Nanobody mutations against an LprI family protein

The nanobody covers a largely helical surface of a lysozyme inhibitor LprI family protein from Nostocales, where polar and charged side chains mingle with tyrosines and leucines. Structures and effects on binding are a prediction model's presumably reasonable guesses, and none has been measured.

Target sequence: MNVCTQLSYQNADQKLNQVYQQLLPKLEKSRRQKLIFAQQAWIKFRDTSCEFEKSRYEQGSIVATVYLTCLEKTTKQRTQQLQEYLKPDP

Starting nanobody: QVQLQESGGGLVQAGDSLRLSCTTSGSTFGILRMGWFRQAPGEEREFGASITRRGSTDYADSVKGRFTISRDNAKNTVYLQMNSLKAEDTAVYYCAASLTSLFVTEEAFRYWGQGTQVTVSS

Structure prediction before any mutation:
Amino acid sequence: MNVCTQLSYQNADQKLNQVYQQLLPKLEKSRRQKLIFAQQAWIKFRDTSCEFEKSRYEQGSIVATVYLTCLEKTTKQRTQQLQEYLKPDP
Amino acid sequence: QVQLQESGGGLVQAGDSLRLSCTTSGSTFGILRMGWFRQAPGEEREFGASITRRGSTDYADSVKGRFTISRDNAKNTVYLQMNSLKAEDTAVYYCAASLTSLFVTEEAFRYWGQGTQVTVSS
């Protein structure tokens, strides 16, 4: 369970990186810096939010599963948000 | 609970080599990057080197060619081989771990060791 969940999170992180790297060069320089700051803040938010989620549990394999699932889910959501910026403007 | 423990620091002379170790205890699930930062007295903590779970490495310009990061996953240990040490390498060296492989900035690292002192005398 936890090995499969770890791999799923790792793949989600990789996909986010790909979308982020695709988006950065398409932005004006000033907007690139704003995205960099937003992504750094988002990472801290994700990490602390998932720490909060796992704090419902004291120990056992369920703690790792909850943590990795939270990391994966929030990472996939962020990827979707960034993918919207890759779409052409209406 | 993830804990990071550095070892291998000490006093050496300029030109010497030193190898730092960082052992992770507890669960490593979610950790995608391990890194070394350093902080000289009165200075901000600065990035030194990092290695991702897949083996990709990054180095600060000030240490490129002199420092090498590597890892042994079976031992949950990350190493920093420091060659051709200079007085300006004197600092407390911190091991750190991140849940993302995207950034090497301090803000991306969730877990930190207590640090090990490296002192390079002339």

Numbering is sequential along each chain, with no antibody scheme. All mutations are in the nanobody. Each variant is compared with the parent sequence, the best design up to that point.

What does F29H/F103Y do, when F29 in CDR1 rests on target N2, Q6, A64 and L68, and F103 in CDR3 on target Y20, Q39, Q40 and I43?

Prediction: The rank is about the same, and the parent stays. H29 keeps only A64 and L68, Y103 finds no consistent partner, and nanobody Y111 loses its hydrogen bond to target Y67. These losses leave the tie unexplained.

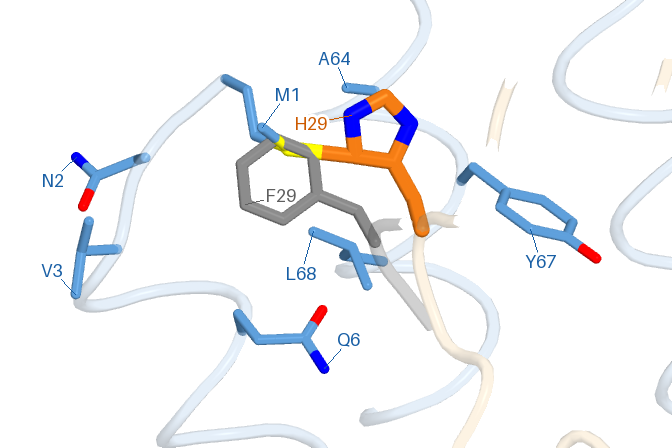
F29H near target Q6, A64 and L68, with the old side chain gray, the new one orange and target residues blue. Only one of the repeated predictions is pictured each time, with dashes for its possible hydrogen bonds; the description keeps to bonds found in a majority of the models.

How does L32M/L99T/S101L fare? L32 lies against target Y9, Q10 and D13. L99 touches target D47 and L71 while its backbone hydrogen-bonds to Y9 and R46, and S101 hydrogen-bonds to target D13 and N17.

Prediction: It ranks lower, with no reliable placement on the target. Leucine lacks serine's hydroxyl, which may contribute.

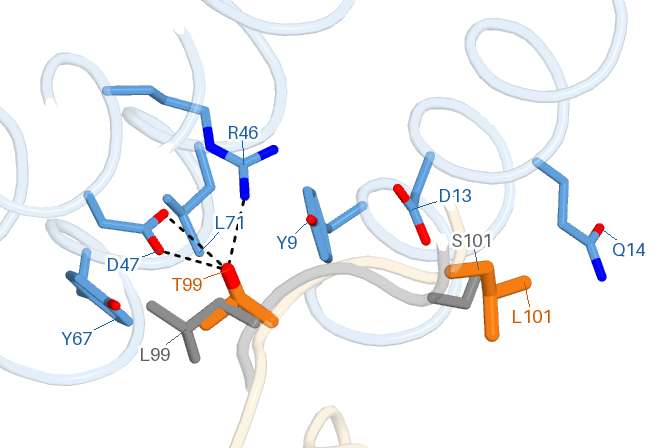
L99T and S101L near target Y9, D13 and R46.

What about L102I/R110D in CDR3, where L102 meets target N17 and Y20, and R110 grazes target D47 and E51?

Prediction: This variant ranks far lower, and its position is uncertain. Aspartate could be repelled by that acidic pair, though isoleucine's different branching may also matter.

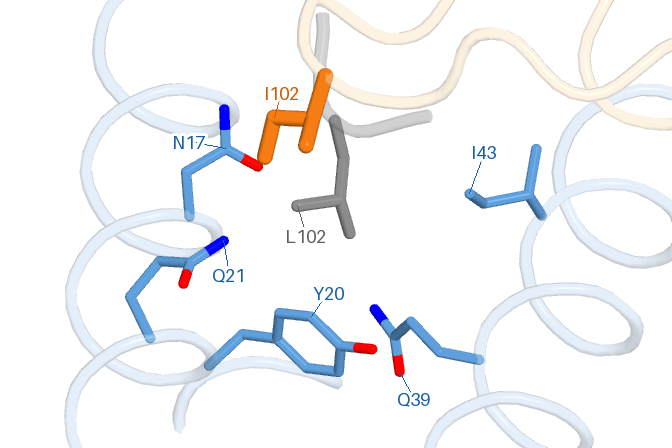
L102I near target N17 and Y20, overlaid on the parent's pose.

What happens with R54H/L102R, changing a CDR2 arginine that brushes target Q10 and Q14, and the leucine against target N17 and Y20?

Prediction: It too ranks far lower, without a trustworthy docking. Both replacements of L102 accompany large drops, hinting that leucine's shape suits the site.

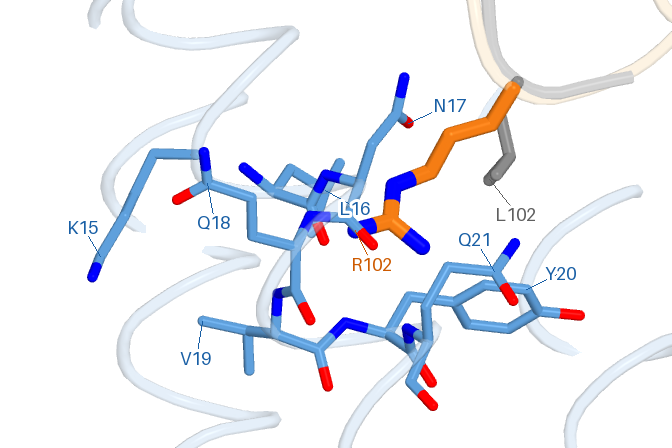
L102R near target N17, Y20 and Q21, overlaid on the parent's pose.

Where does F29I/L32N/F103Y land? The old residues touch the target around L68, Y9 and I43, respectively.

Prediction: It ranks lower and cannot be placed with confidence. Since F103Y also appeared in a tie, suspicion leans toward the CDR1 changes, perhaps the loss of leucine's nonpolar surface beside Y9.

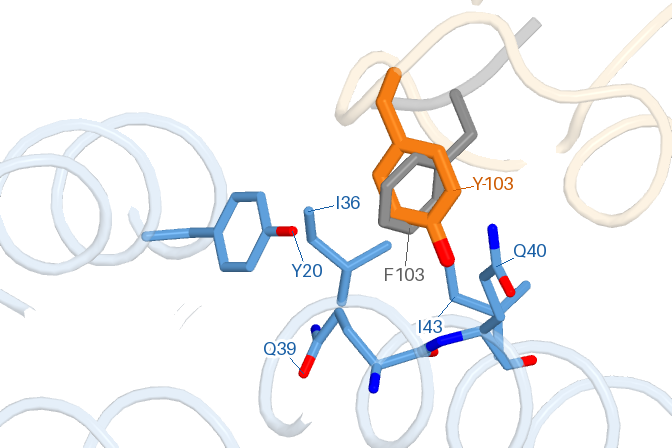
F103Y near target Y20, Q40 and I43.

What follows from T100Q/Y111E in CDR3, given that T100 rests on target I43 and Y111 hydrogen-bonds to target Y67?

Prediction: The variant ranks far higher and becomes the parent sequence. Q100 still meets I43, E111 has no lasting partner, and nanobody F103 loses target Y20. Glutamine's longer reach may fit better, but the contacts do not explain the gain.

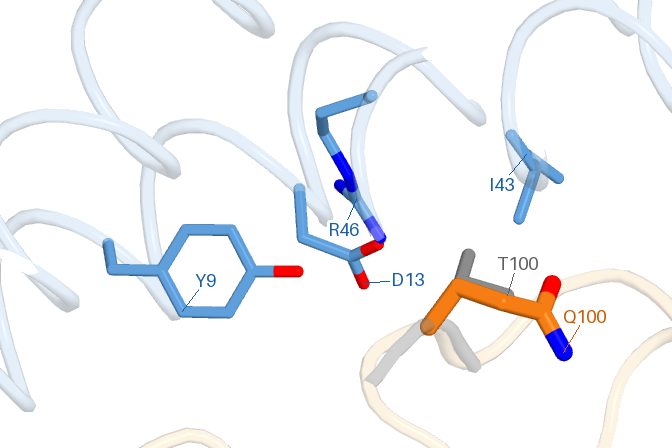
T100Q near target I43 and R46.

How does this parent take L32Y/L99T/S101V? L32 sits by target Y9, L99 now also touches target Y67, and S101 bonds to target D13 and N17.

Prediction: The rank is far lower, with no dependable binding geometry. Tyrosine may crowd position 32, and valine may fit poorly between polar partners.

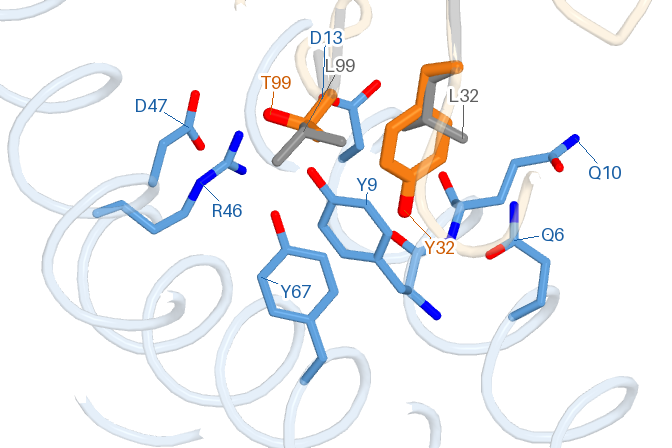
L32Y and L99T near target Y9, Q10 and R46, overlaid on the parent's pose.

And L32F/S101I/F103I, which alters the residues against target Y9, D13 and Q40, respectively?

Prediction: Far lower is where it ranks, and the placement is unresolved. Added bulk at 32 or 101 could be responsible, as could losing the ring at 103.

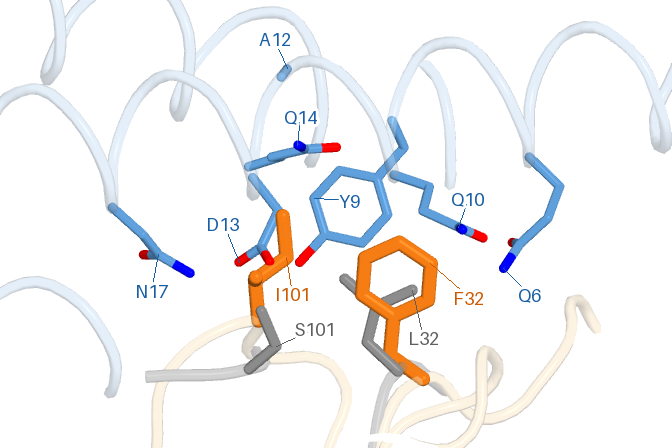
L32F and S101I near target Y9, D13 and N17, overlaid on the parent's pose.

What comes of L32N/Q100S/R110A? L32 touches target Y9 and Q100 target I43, while R110 now lies against target D47 and forms a salt bridge with E51.

Prediction: This ranks far lower, with no credible arrangement of the complex. Alanine cannot make the salt bridge, though the other mutations may share the cost.

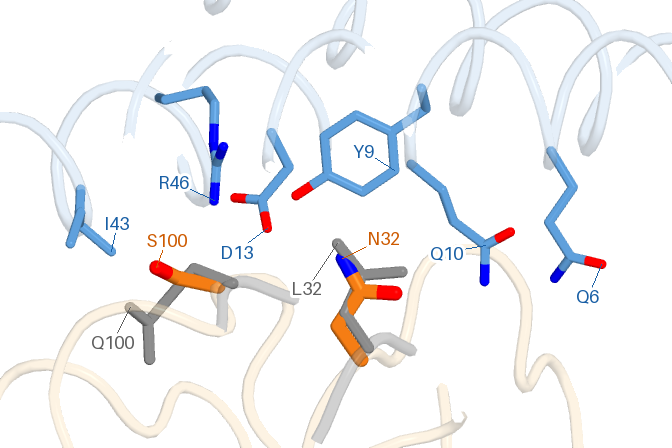
L32N and Q100S near target Y9, D13 and I43.

What is the effect of R53T/S101H, where R53 in CDR2 leans on target Q6 and S101 bonds to target D13 and N17?

Prediction: It ranks far lower. T53 merely skims Q10, and H101 bonds to D13 but not N17. In the nanobody's CDR1, F29 loses target N2, Q6 and A64 as I31 gains Q6 and L68, suggesting a shifted fit.

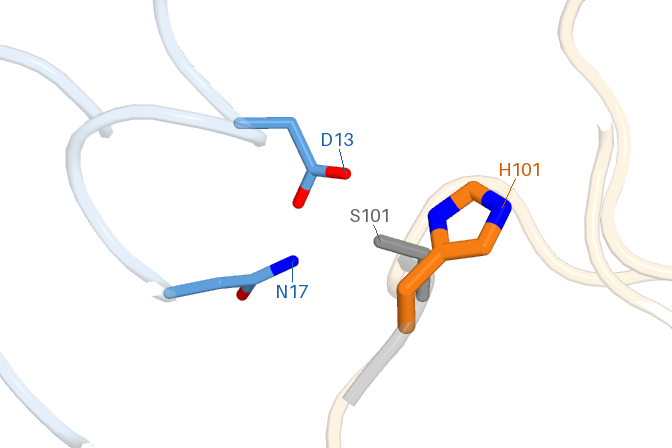
S101H near target D13 and N17.

How does F103Y/R110Y compare, replacing the ring on target Q39, Q40 and I43 and the arginine paired with target E51?

Prediction: The variant ranks lower. Y103 keeps those neighbors and adds a hydrogen bond to Y20, but Y110 only grazes Y67 and nanobody L102 loses target N17. The missing salt bridge plausibly outweighs the new bond.

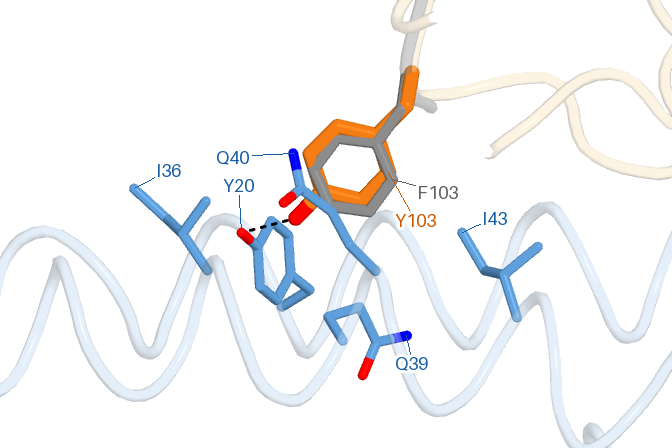
F103Y near target Y20, Q39 and Q40.

What does G30D/L99G/R110K bring? The G30 backbone bonds to target Q6, L99 touches target D47, Y67 and L71, and R110 pairs with target E51.

Prediction: It ranks lower. D30 trades Q6 for Y67, and G99 retains only the backbone bonds to Y9 and R46. K110 bonds to Y67 without the salt bridge, so positive charge alone may not suffice.

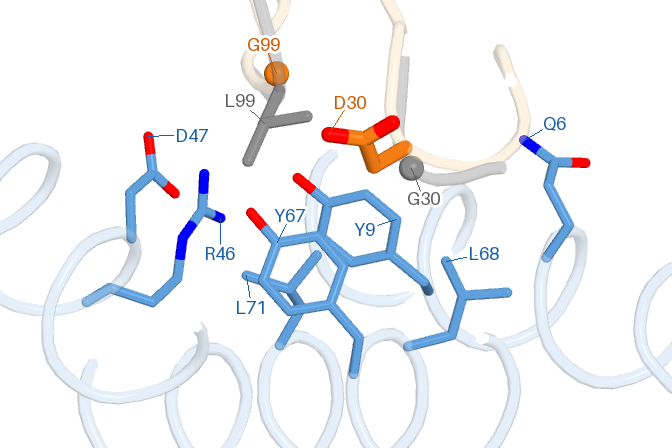
L99G and G30D near target Q6, R46 and Y67.

What about F29Y/L99F, at the residues lying against target A64 and L68, and target Y67 and L71, respectively?

Prediction: The ranking is essentially level, so the parent is kept. Y29 preserves phenylalanine's contacts, while F99 holds the backbone bonds and Y67 but gives up D47 and L71. Both sites seem to accommodate these rings.

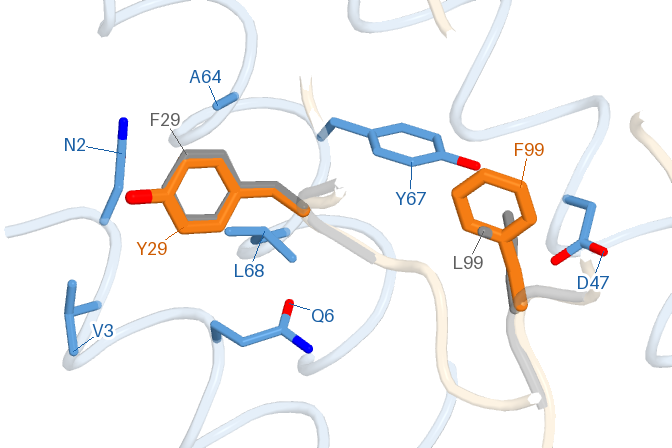
F29Y and L99F near target A64, Y67 and L68.

How does L32F/R54Q do, with L32 against target Y9, Q10 and D13, and R54 now hydrogen-bonded to target Q14?

Prediction: It ranks far lower, and no convincing complex emerges. Every variant replacing L32 has ended without a reliable placement, suggesting a snug site, although none changes it alone.

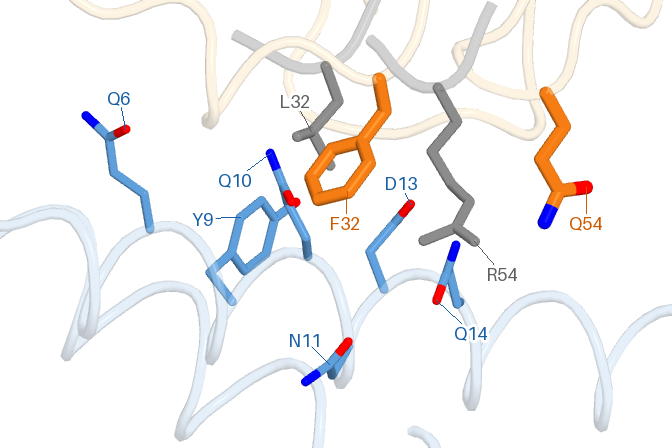
L32F and R54Q near target Y9, Q10 and Q14.

What results from F29V/G30W/E111Y? F29 spans target N2, Q6, A64 and L68, G30 bonds to target Q6, and E111 has no regular partner.

Prediction: This variant ranks higher and takes over as the parent sequence. V29 keeps only L68, W30 settles against A64 and Y67, and the restored Y111 brushes Y67. Nanobody F103 regains target Y20. The smaller valine may leave room for tryptophan to cover this nonpolar patch, and glutamate at 111 appears dispensable.

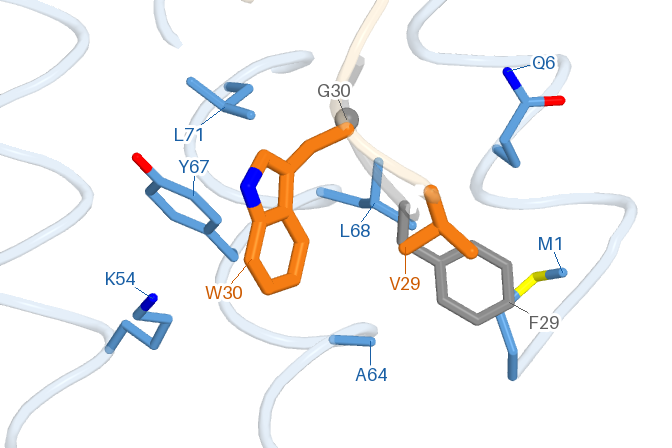
F29V and G30W near target A64, Y67 and L68.

Where does R54E/S101A/T105E rank? Here R54 touches target Q10, S101 bonds to target D13 and N17, and T105 in CDR3 bonds to target Q40.

Prediction: It roughly matches the parent, which stays. E54 hydrogen-bonds to Q10 and Q14, A101 keeps just the backbone bond to D13, and E105 scarcely reaches Q40. The new bonds may offset the losses, and smallness at 101 may matter more than the hydroxyl.

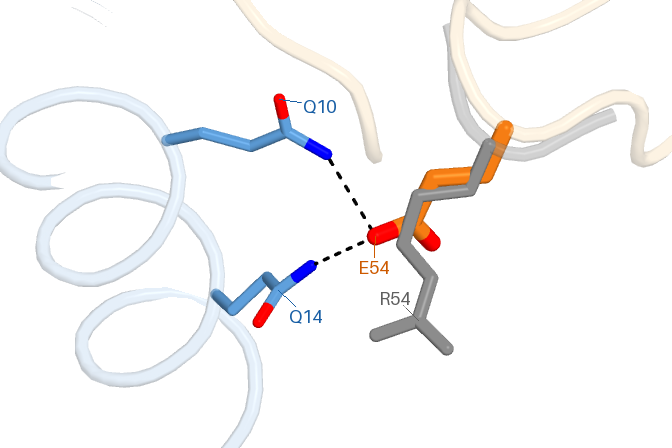
R54E near target Q10 and Q14.

What does V29I/R53T do, when V29 rests on target L68 and R53 on target Q6?

Prediction: It ranks lower. I29 adds N2 and Q6, including a backbone bond to Q6, while T53 hardly reaches Q10. Both variants with R53T drop, so arginine's reach to Q6 may matter.

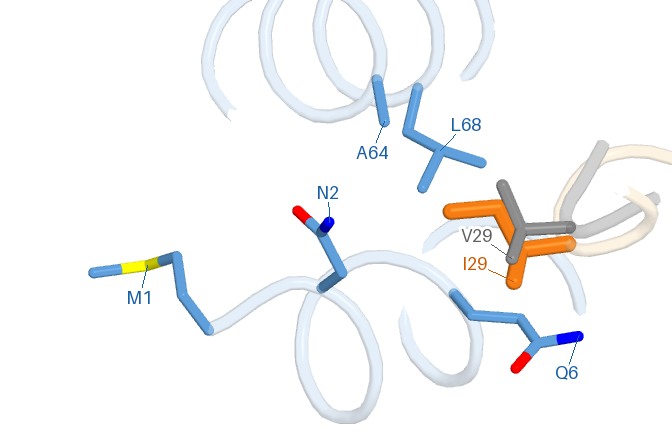
V29I near target N2, Q6 and L68.

The best design overall is F29V/G30W/T100Q, with position 111 back to tyrosine. It ranks far higher than the start and has a confidently predicted interface.

Final nanobody: QVQLQESGGGLVQAGDSLRLSCTTSGSTVWILRMGWFRQAPGEEREFGASITRRGSTDYADSVKGRFTISRDNAKNTVYLQMNSLKAEDTAVYYCAASLQSLFVTEEAFRYWGQGTQVTVSS

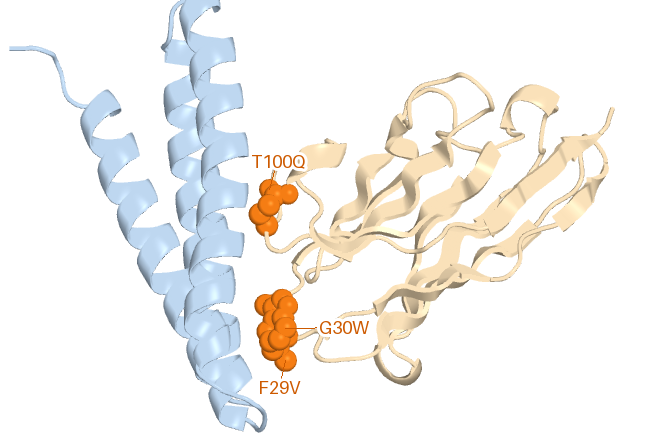
The final complex, with the target pale blue, the nanobody pale orange and side chains differing from the start as orange spheres.

The predictions favor a CDR3 that runs along the helices. Leucine or phenylalanine at nanobody position 99 meets target Y67 while its backbone bonds to Y9 and R46. Q100 lies on target I43, a small residue at 101 sits by D13, L102 meets N17 and Y20, and F103 covers Y20, Q39, Q40 and I43. R110 pairs with target E51. In the other loops, they favor V29 with W30 over target A64, Y67 and L68, L32 against target Y9, and R53 reaching target Q6. Positions 29, 54 and 111 look more forgiving.

The predictions disfavor replacing nanobody L32, L102 or R110, shortening R53, putting threonine or glycine at 99, and enlarging 101. Because every variant combines mutations, these single-position preferences remain inferences.